# Shaping a minibinder against a folate pathway kinase

The starting design is a 68-residue minibinder that lays its β-strands and a trailing loop against 2-amino-4-hydroxy-6-hydroxymethyldihydropteridine pyrophosphokinase from Rhodobacterales. All structures and outcomes here come from computation, not measurement.

Target: MKLAHHFLIAMGGNLPSSAGPPADTIRAALAELEKCGAEILSVSRFYQTPCFPPGAGPDYVNAAACIHFDRDAQALLSVLHQVEVQFGRERFERWGRRTLDLDLIAADGQVLPDAETYARWRDLPPEQQTLQAPDQLVLPHPRLQDRAFVLVPMADVAPDWVHPILGQTVSQMLSALPASEIRSVVAL

Starting binder: EEPEYEIVREGDRLFLRAPDLRFEAREVRDPKGRRAFLFEYEGRFYAFVKVDDKLTFRSRFRFNPERQ

Here is the predicted structure of the unmutated complex.
Amino acid sequence: MKLAHHFLIAMGGNLPSSAGPPADTIRAALAELEKCGAEILSVSRFYQTPCFPPGAGPDYVNAAACIHFDRDAQALLSVLHQVEVQFGRERFERWGRRTLDLDLIAADGQVLPDAETYARWRDLPPEQQTLQAPDQLVLPHPRLQDRAFVLVPMADVAPDWVHPILGQTVSQMLSALPASEIRSVVAL
Amino acid sequence: EEPEYEIVREGDRLFLRAPDLRFEAREVRDPKGRRAFLFEYEGRFYAFVKVDDKLTFRSRFRFNPERQ
């Protein structure tokens, strides 16, 4: 797996941790990533976003970061998961209640494991998208283009990043989403 | 401890129920053959999967390979 200069990650949560409310939890997670060898190059504004379906849980705080990391994407993914566990991530996910999610979105323009496998995960029928997860790293994140709570913060840190398969910038992908969804992502 | 949410049967129909929520669900099998309960809200799909006889929520966005 080849090295990358820049990684994009998405961050979120809607429950407090030992570090405090969700925004403080995200800040503490970034500090832990630095201790693990990640260099934080930029961090988005923090956004409040709704939890869906309505009533499932509290509003989220979402953010994104651009980082440098001297190891490959698989190594970074392992570090992200270790930090999630540190902040009280339960073995079984609870519906609508998340202490901390750290998602690897992109490693420069890498397509992992290959374009055909990426496309298969991206193009899963809607019902199957919640029933399956890959057993290997798939990059870019196959659903990054579908959510304003990912793309709005990404636009703060990497508006001109070009999706290696879709050929669109973050700004272009964001503009294709419904305006009402974009408006639901509110800067804190 | 009582579960925060449950699958209940009402006649031939299944529902996901929590204190403030009720959605009709379908039982399906996930790719590992586990029982799963799928529901839809405004064009988006959500699932709970039985793992070791407990319901586990599957995040719609999470695609990290080291998660169950």

The binder's strands gather aromatic side chains around the target's F52, P53 and W95, and also meet its P126–L131 stretch. From the trailing loop, binder F61 packs among target residues including H141, F149 and V150, while binder R62 pairs with target E84, D101 and D103. Each mutant is compared with the parent, the best design up to that point.

## The strands and the start of the loop

What does Y46→F + R60→P do? The mutant is predicted to bind better and becomes the parent. Without its hydroxyl, residue 46 keeps the target's F52 and P53 and adds W95. Binder R60 sat near target R147, one positive charge beside another, whereas proline accepts a backbone hydrogen bond from that arginine. Relief of repulsion may help, though neither substitution is tested alone.

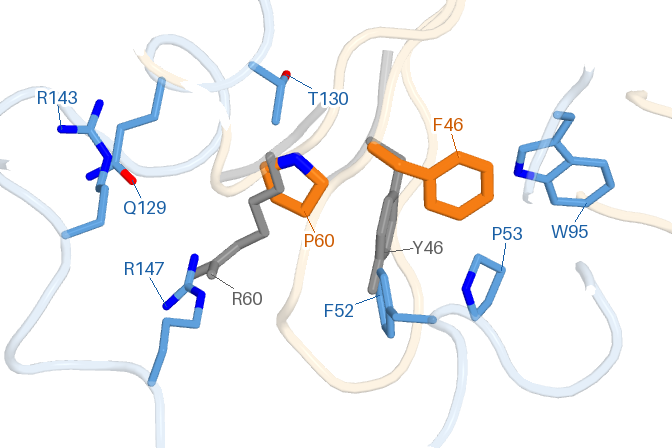
R60→P and Y46→F near target R143, R147, F52, P53 and W95, with old side chains gray, new ones orange and target residues blue. Here and below, any dashes link polar atoms that lie close in one sampled model; a bond that most other predictions lack is treated as absent in the text.

How does L38→I + F61→L fare? It is predicted to be tolerated, with no clear gain, so the parent stays. Binder I38 still touches target E127, but L61 leaves the site around target H141, F149 and V150 for F52 as the pose shifts. The even outcome comes from a different arrangement, so it does not show that leucine can fill the phenylalanine's place.

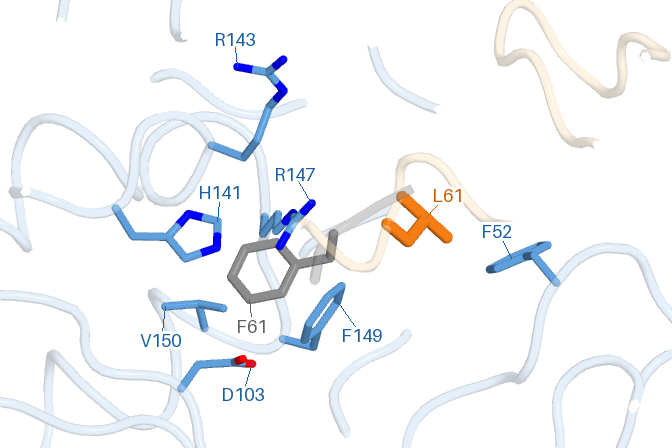
F61→L with target F52, D103, H141, F149 and V150.

What about F46→Y + A47→S + S59→D? These are predicted to stabilize the complex and are carried forward. Binder A47 hardly reached target T130, while serine hydrogen-bonds to both its side chain and its backbone. The restored Y46 makes little contact, and D59 only grazes target R98. The serine is the likeliest contributor, since a small hydroxyl suits a close polar partner.

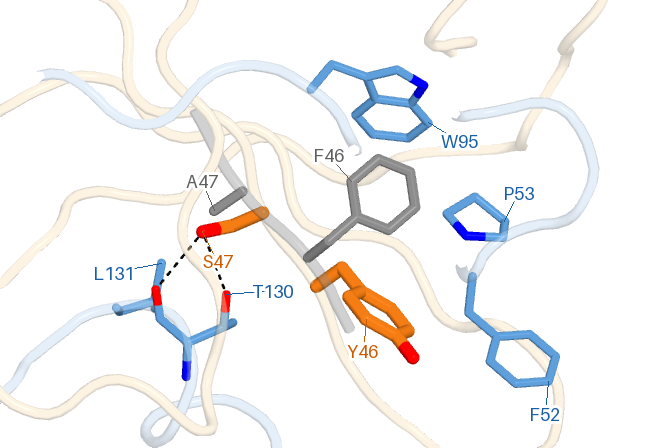
F46→Y and A47→S beside target F52, P53, W95, T130 and L131.

What follows from F45→N + F57→M + F63→Q? The mutant is predicted to bind far worse. Binder N45 and M57 keep the old target partners, P126 and E127 for the first and W95 for the second, but without a ring's broad surface. Q63 gives up target P134 and P142 and bonds to the backbone of V138. Binder S47 also loses part of its hold on T130, so several causes are possible.

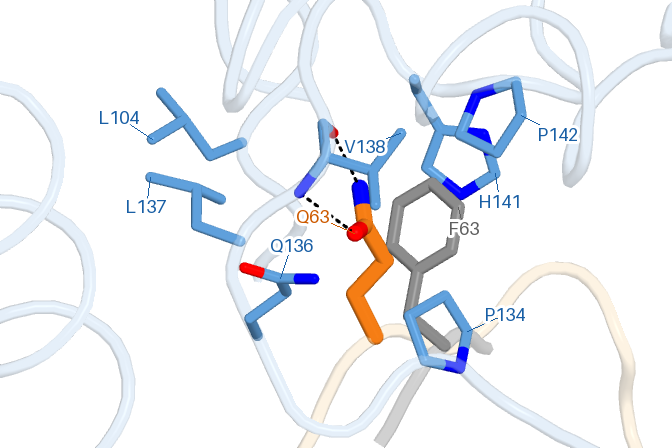
F63→Q among target P134, V138, H141 and P142.

How does the complex respond to F45→M + F48→D? The pair is predicted to be severely damaging. Binder M45 still packs against target P126 and E127 and adds T130. Binder F48 lay against target W95, but aspartate finds no lasting partner, and the pose moves. A charge is probably a poor replacement on this nonpolar face.

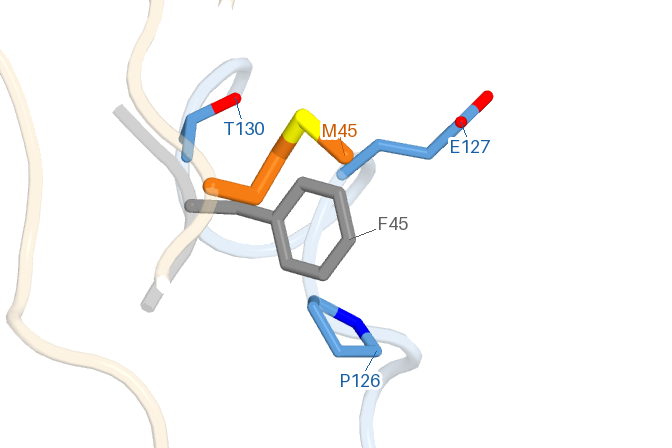
F45→M against target P126, E127 and T130.

## The binder's two ends

What happens with E2→P + F63→Q + N64→Q? The combination is predicted to be advantageous and becomes the parent. Position 2 stays clear of the target, and 64 only brushes it. Binder Q63 moves from target P134, H141 and P142 to T130, Q132 and A133, a fairly polar stretch that may suit an amide. F63→Q also appeared in a much poorer mutant, so its effect depends on its companions or is outweighed by them.

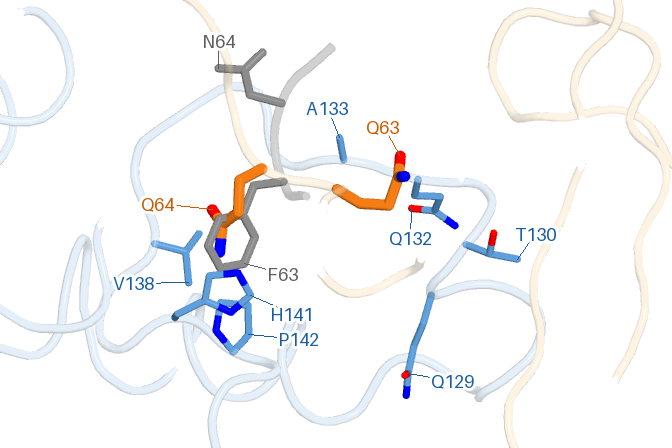
F63→Q and N64→Q near target T130, Q132, A133, H141 and P142.

Where does V51→I + P65→I + E66→G lead? To a design predicted to bind worse. Binder residue 51 remains out of contact, and G66 scarcely reaches the target. I65 keeps target P134 but trades Q136 for H141 and P142, while binder R62 loses its salt bridge to D103. Removing a proline and adding a glycine may loosen the loop.

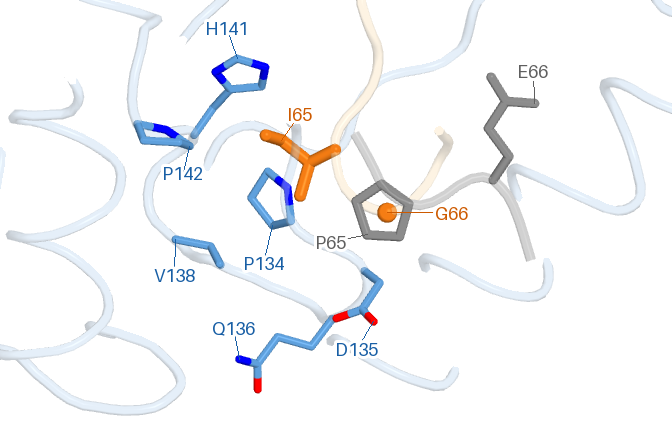
P65→I and E66→G near target P134, Q136, H141 and P142, with the old binder laid onto the new pose.

And P3→A + K54→R + P65→I? This set is predicted to destabilize the complex. Binder residue 3 loses a faint touch on target W95, and 54 has no partner either way. I65 now leaves target P134 and Q136 for L77 and L137. Those hydrophobic neighbours look suitable, but any benefit fails to carry the mutant.

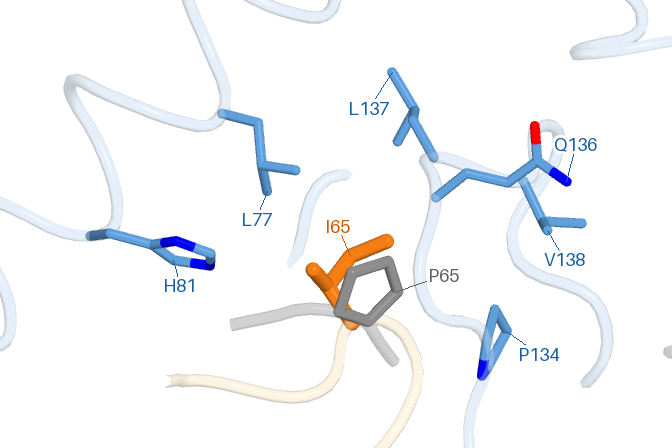
P65→I with target L77, P134, Q136 and L137.

What comes of L55→I + Q64→L + R67→E? Predicted binding is worse. Binder residue 55 barely meets target E93 in either form. L64 picks up target H81, while E67 loses the contact arginine made there. Binder Y5 and F48 also slip off target P53, which the local swaps do not readily explain.

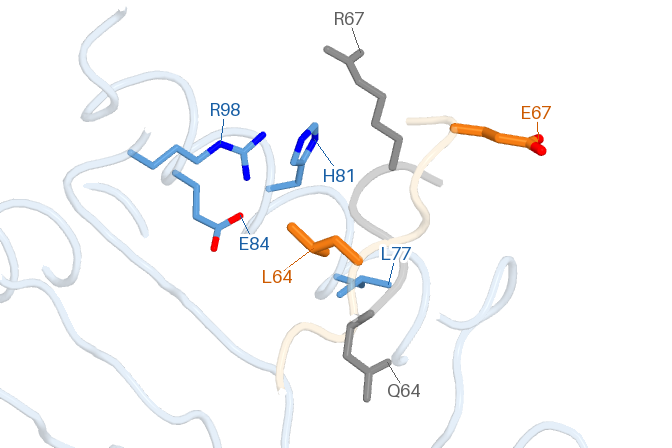
Q64→L and R67→E near target L77, H81 and E84, with the old binder laid onto the new pose.

## The polar contacts and the aromatic patch

What is the effect of F23→V + R44→I + R58→L? Predicted binding is essentially unchanged, and the parent is kept. Binder V23 no longer reaches target P54. I44 loses the salt bridge to target E181 and the hydrogen bond to D146, but keeps packing against R147 without a competing positive charge. L58 retains the backbone bond to target T130, though not the bond to L131. Neither arginine seems indispensable.

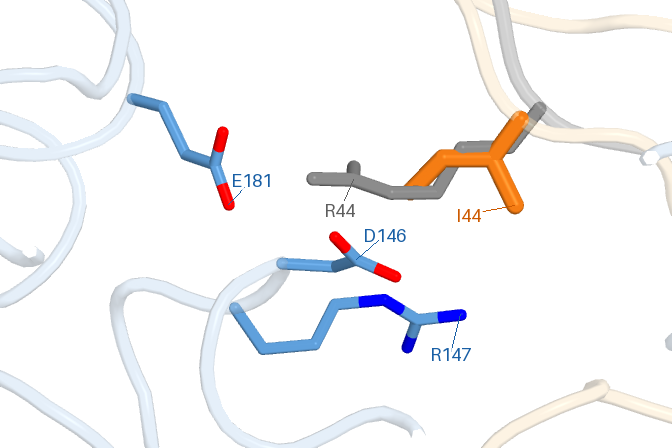
R44→I beside target D146, R147 and E181.

How does Y5→D + S47→N + E66→A turn out? It is predicted to bind far worse, and no reliable pose emerges. In the parent, binder Y5 covers target P53 and W95, S47 fits against T130, and E66 has no steady partner. A charge on the aromatic patch or crowding at T130 could be responsible, but there are no new contacts to check.

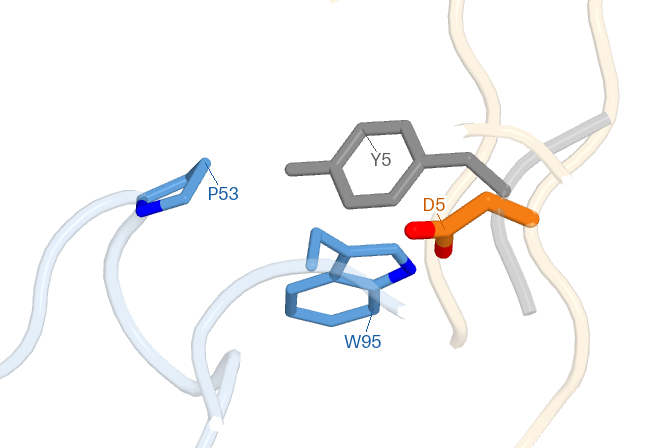
Y5→D near target P53 and W95, with the mutant laid onto the parent's pose.

What do Y5→F + S47→A + R62→Y bring? Together they are predicted to be damaging. Binder F5 preserves the packing on target P53 and W95, but A47 gives up the hydrogen bonds to T130. Y62 rests against target R98 and D101 and cannot replace the salt bridges to E84, D101 and D103. Either polar loss could account for the decline.

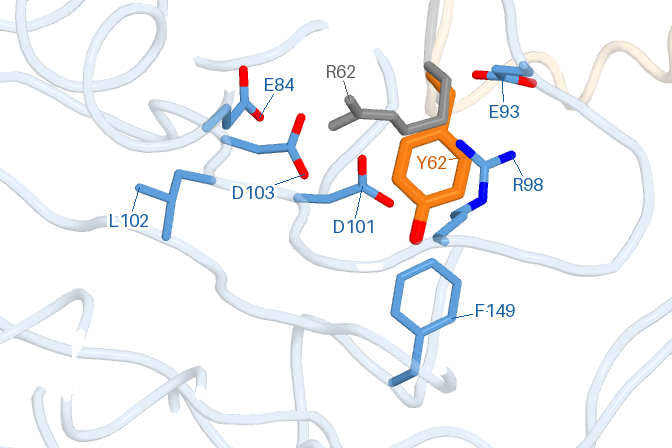
R62→Y among target E84, R98, D101 and D103.

What about E4→R + R58→F? The pair is predicted to destabilize the complex sharply. Binder residue 4 loses a marginal contact with target W95. F58 spreads across target T130–A133, but the hydrogen bonds from position 58 disappear, as do some between binder S47 and T130. Since leucine was accommodated here, the ring's bulk may be the trouble.

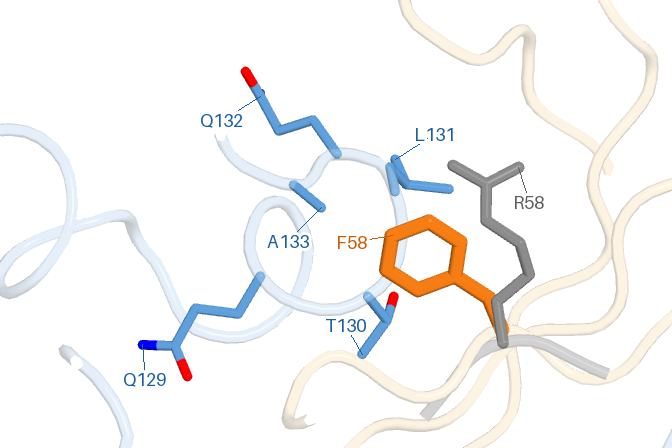
R58→F along target Q129–A133.

How does A18→S + R44→H + P65→I compare? It is predicted to bind much worse. Binder residue 18 stays off the target, and I65 exchanges target P134 for L77, D135 and L137 while keeping Q136. H44 only skims target D146, R147 and E181. Isoleucine managed without the salt bridge, so lost packing on R147 may matter more, alongside the altered loop.

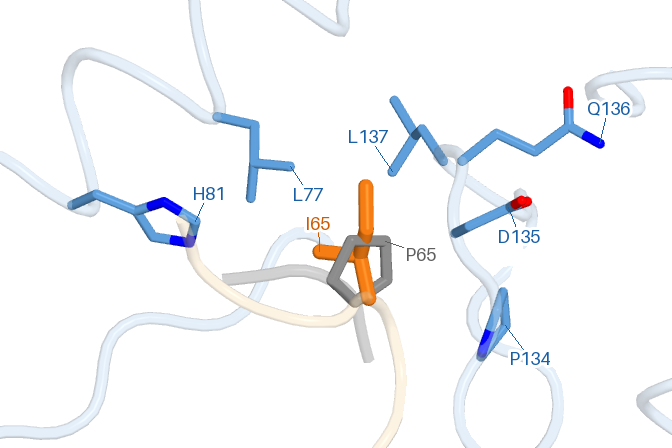
P65→I near target L77, P134, D135, Q136 and L137.

What results from R44→M + F57→V + E66→M? A large loss in predicted binding. Binder M44 hardly touches target R147, and M66 gains H81. Binder F57 spanned target F52, P53 and W95, whereas valine holds none of them, and binder Y5 and F39 lose contacts on the same patch. The ring probably helps organize this cluster.

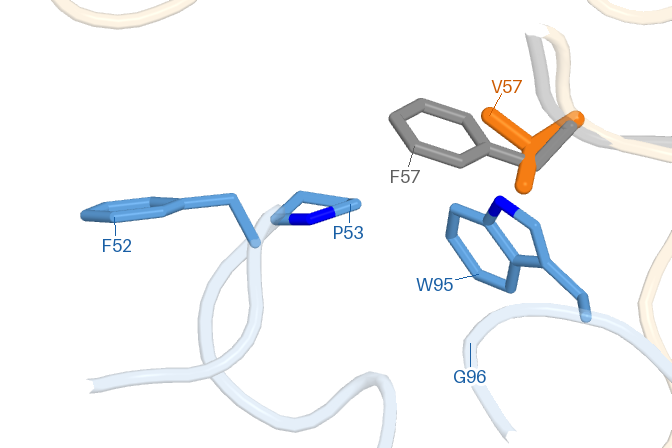
F57→V facing target F52, P53 and W95.

## The whole interface

The best design carries E2→P + A47→S + S59→D + R60→P + F63→Q + N64→Q, with tyrosine back at 46. It is predicted to bind far better than the start, with a confidently modelled interface in which binder D59 now forms a salt bridge with target R147.

Final binder: EPPEYEIVREGDRLFLRAPDLRFEAREVRDPKGRRAFLFEYEGRFYSFVKVDDKLTFRDPFRQQPERQ

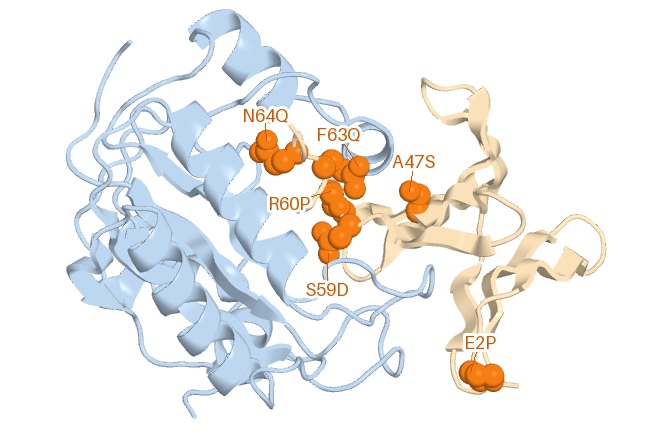
The final complex, with the target pale blue, the binder pale orange and side chains that differ from the start as orange spheres.

Because substitutions came in groups, the preferences at single positions are inferences. The predictions favor aromatic side chains at binder positions 5, 48 and 57 over the target's F52, P53 and W95, and phenylalanine at 45 against P126 and E127. They favor serine at 47 for hydrogen bonding to target T130, and arginine at 62 for the acidic E84, D101 and D103. Binder F61 holds the site by target H141, F149 and V150 in this pose, though a shifted pose does about as well without it.

Near target R147, the predictions favor aspartate at 59, proline at 60, and a residue at 44 that keeps its packing, such as arginine or isoleucine. They weigh against acidic or small side chains on the aromatic patch, a bulky ring at 58, and isoleucine in place of the binder's P65.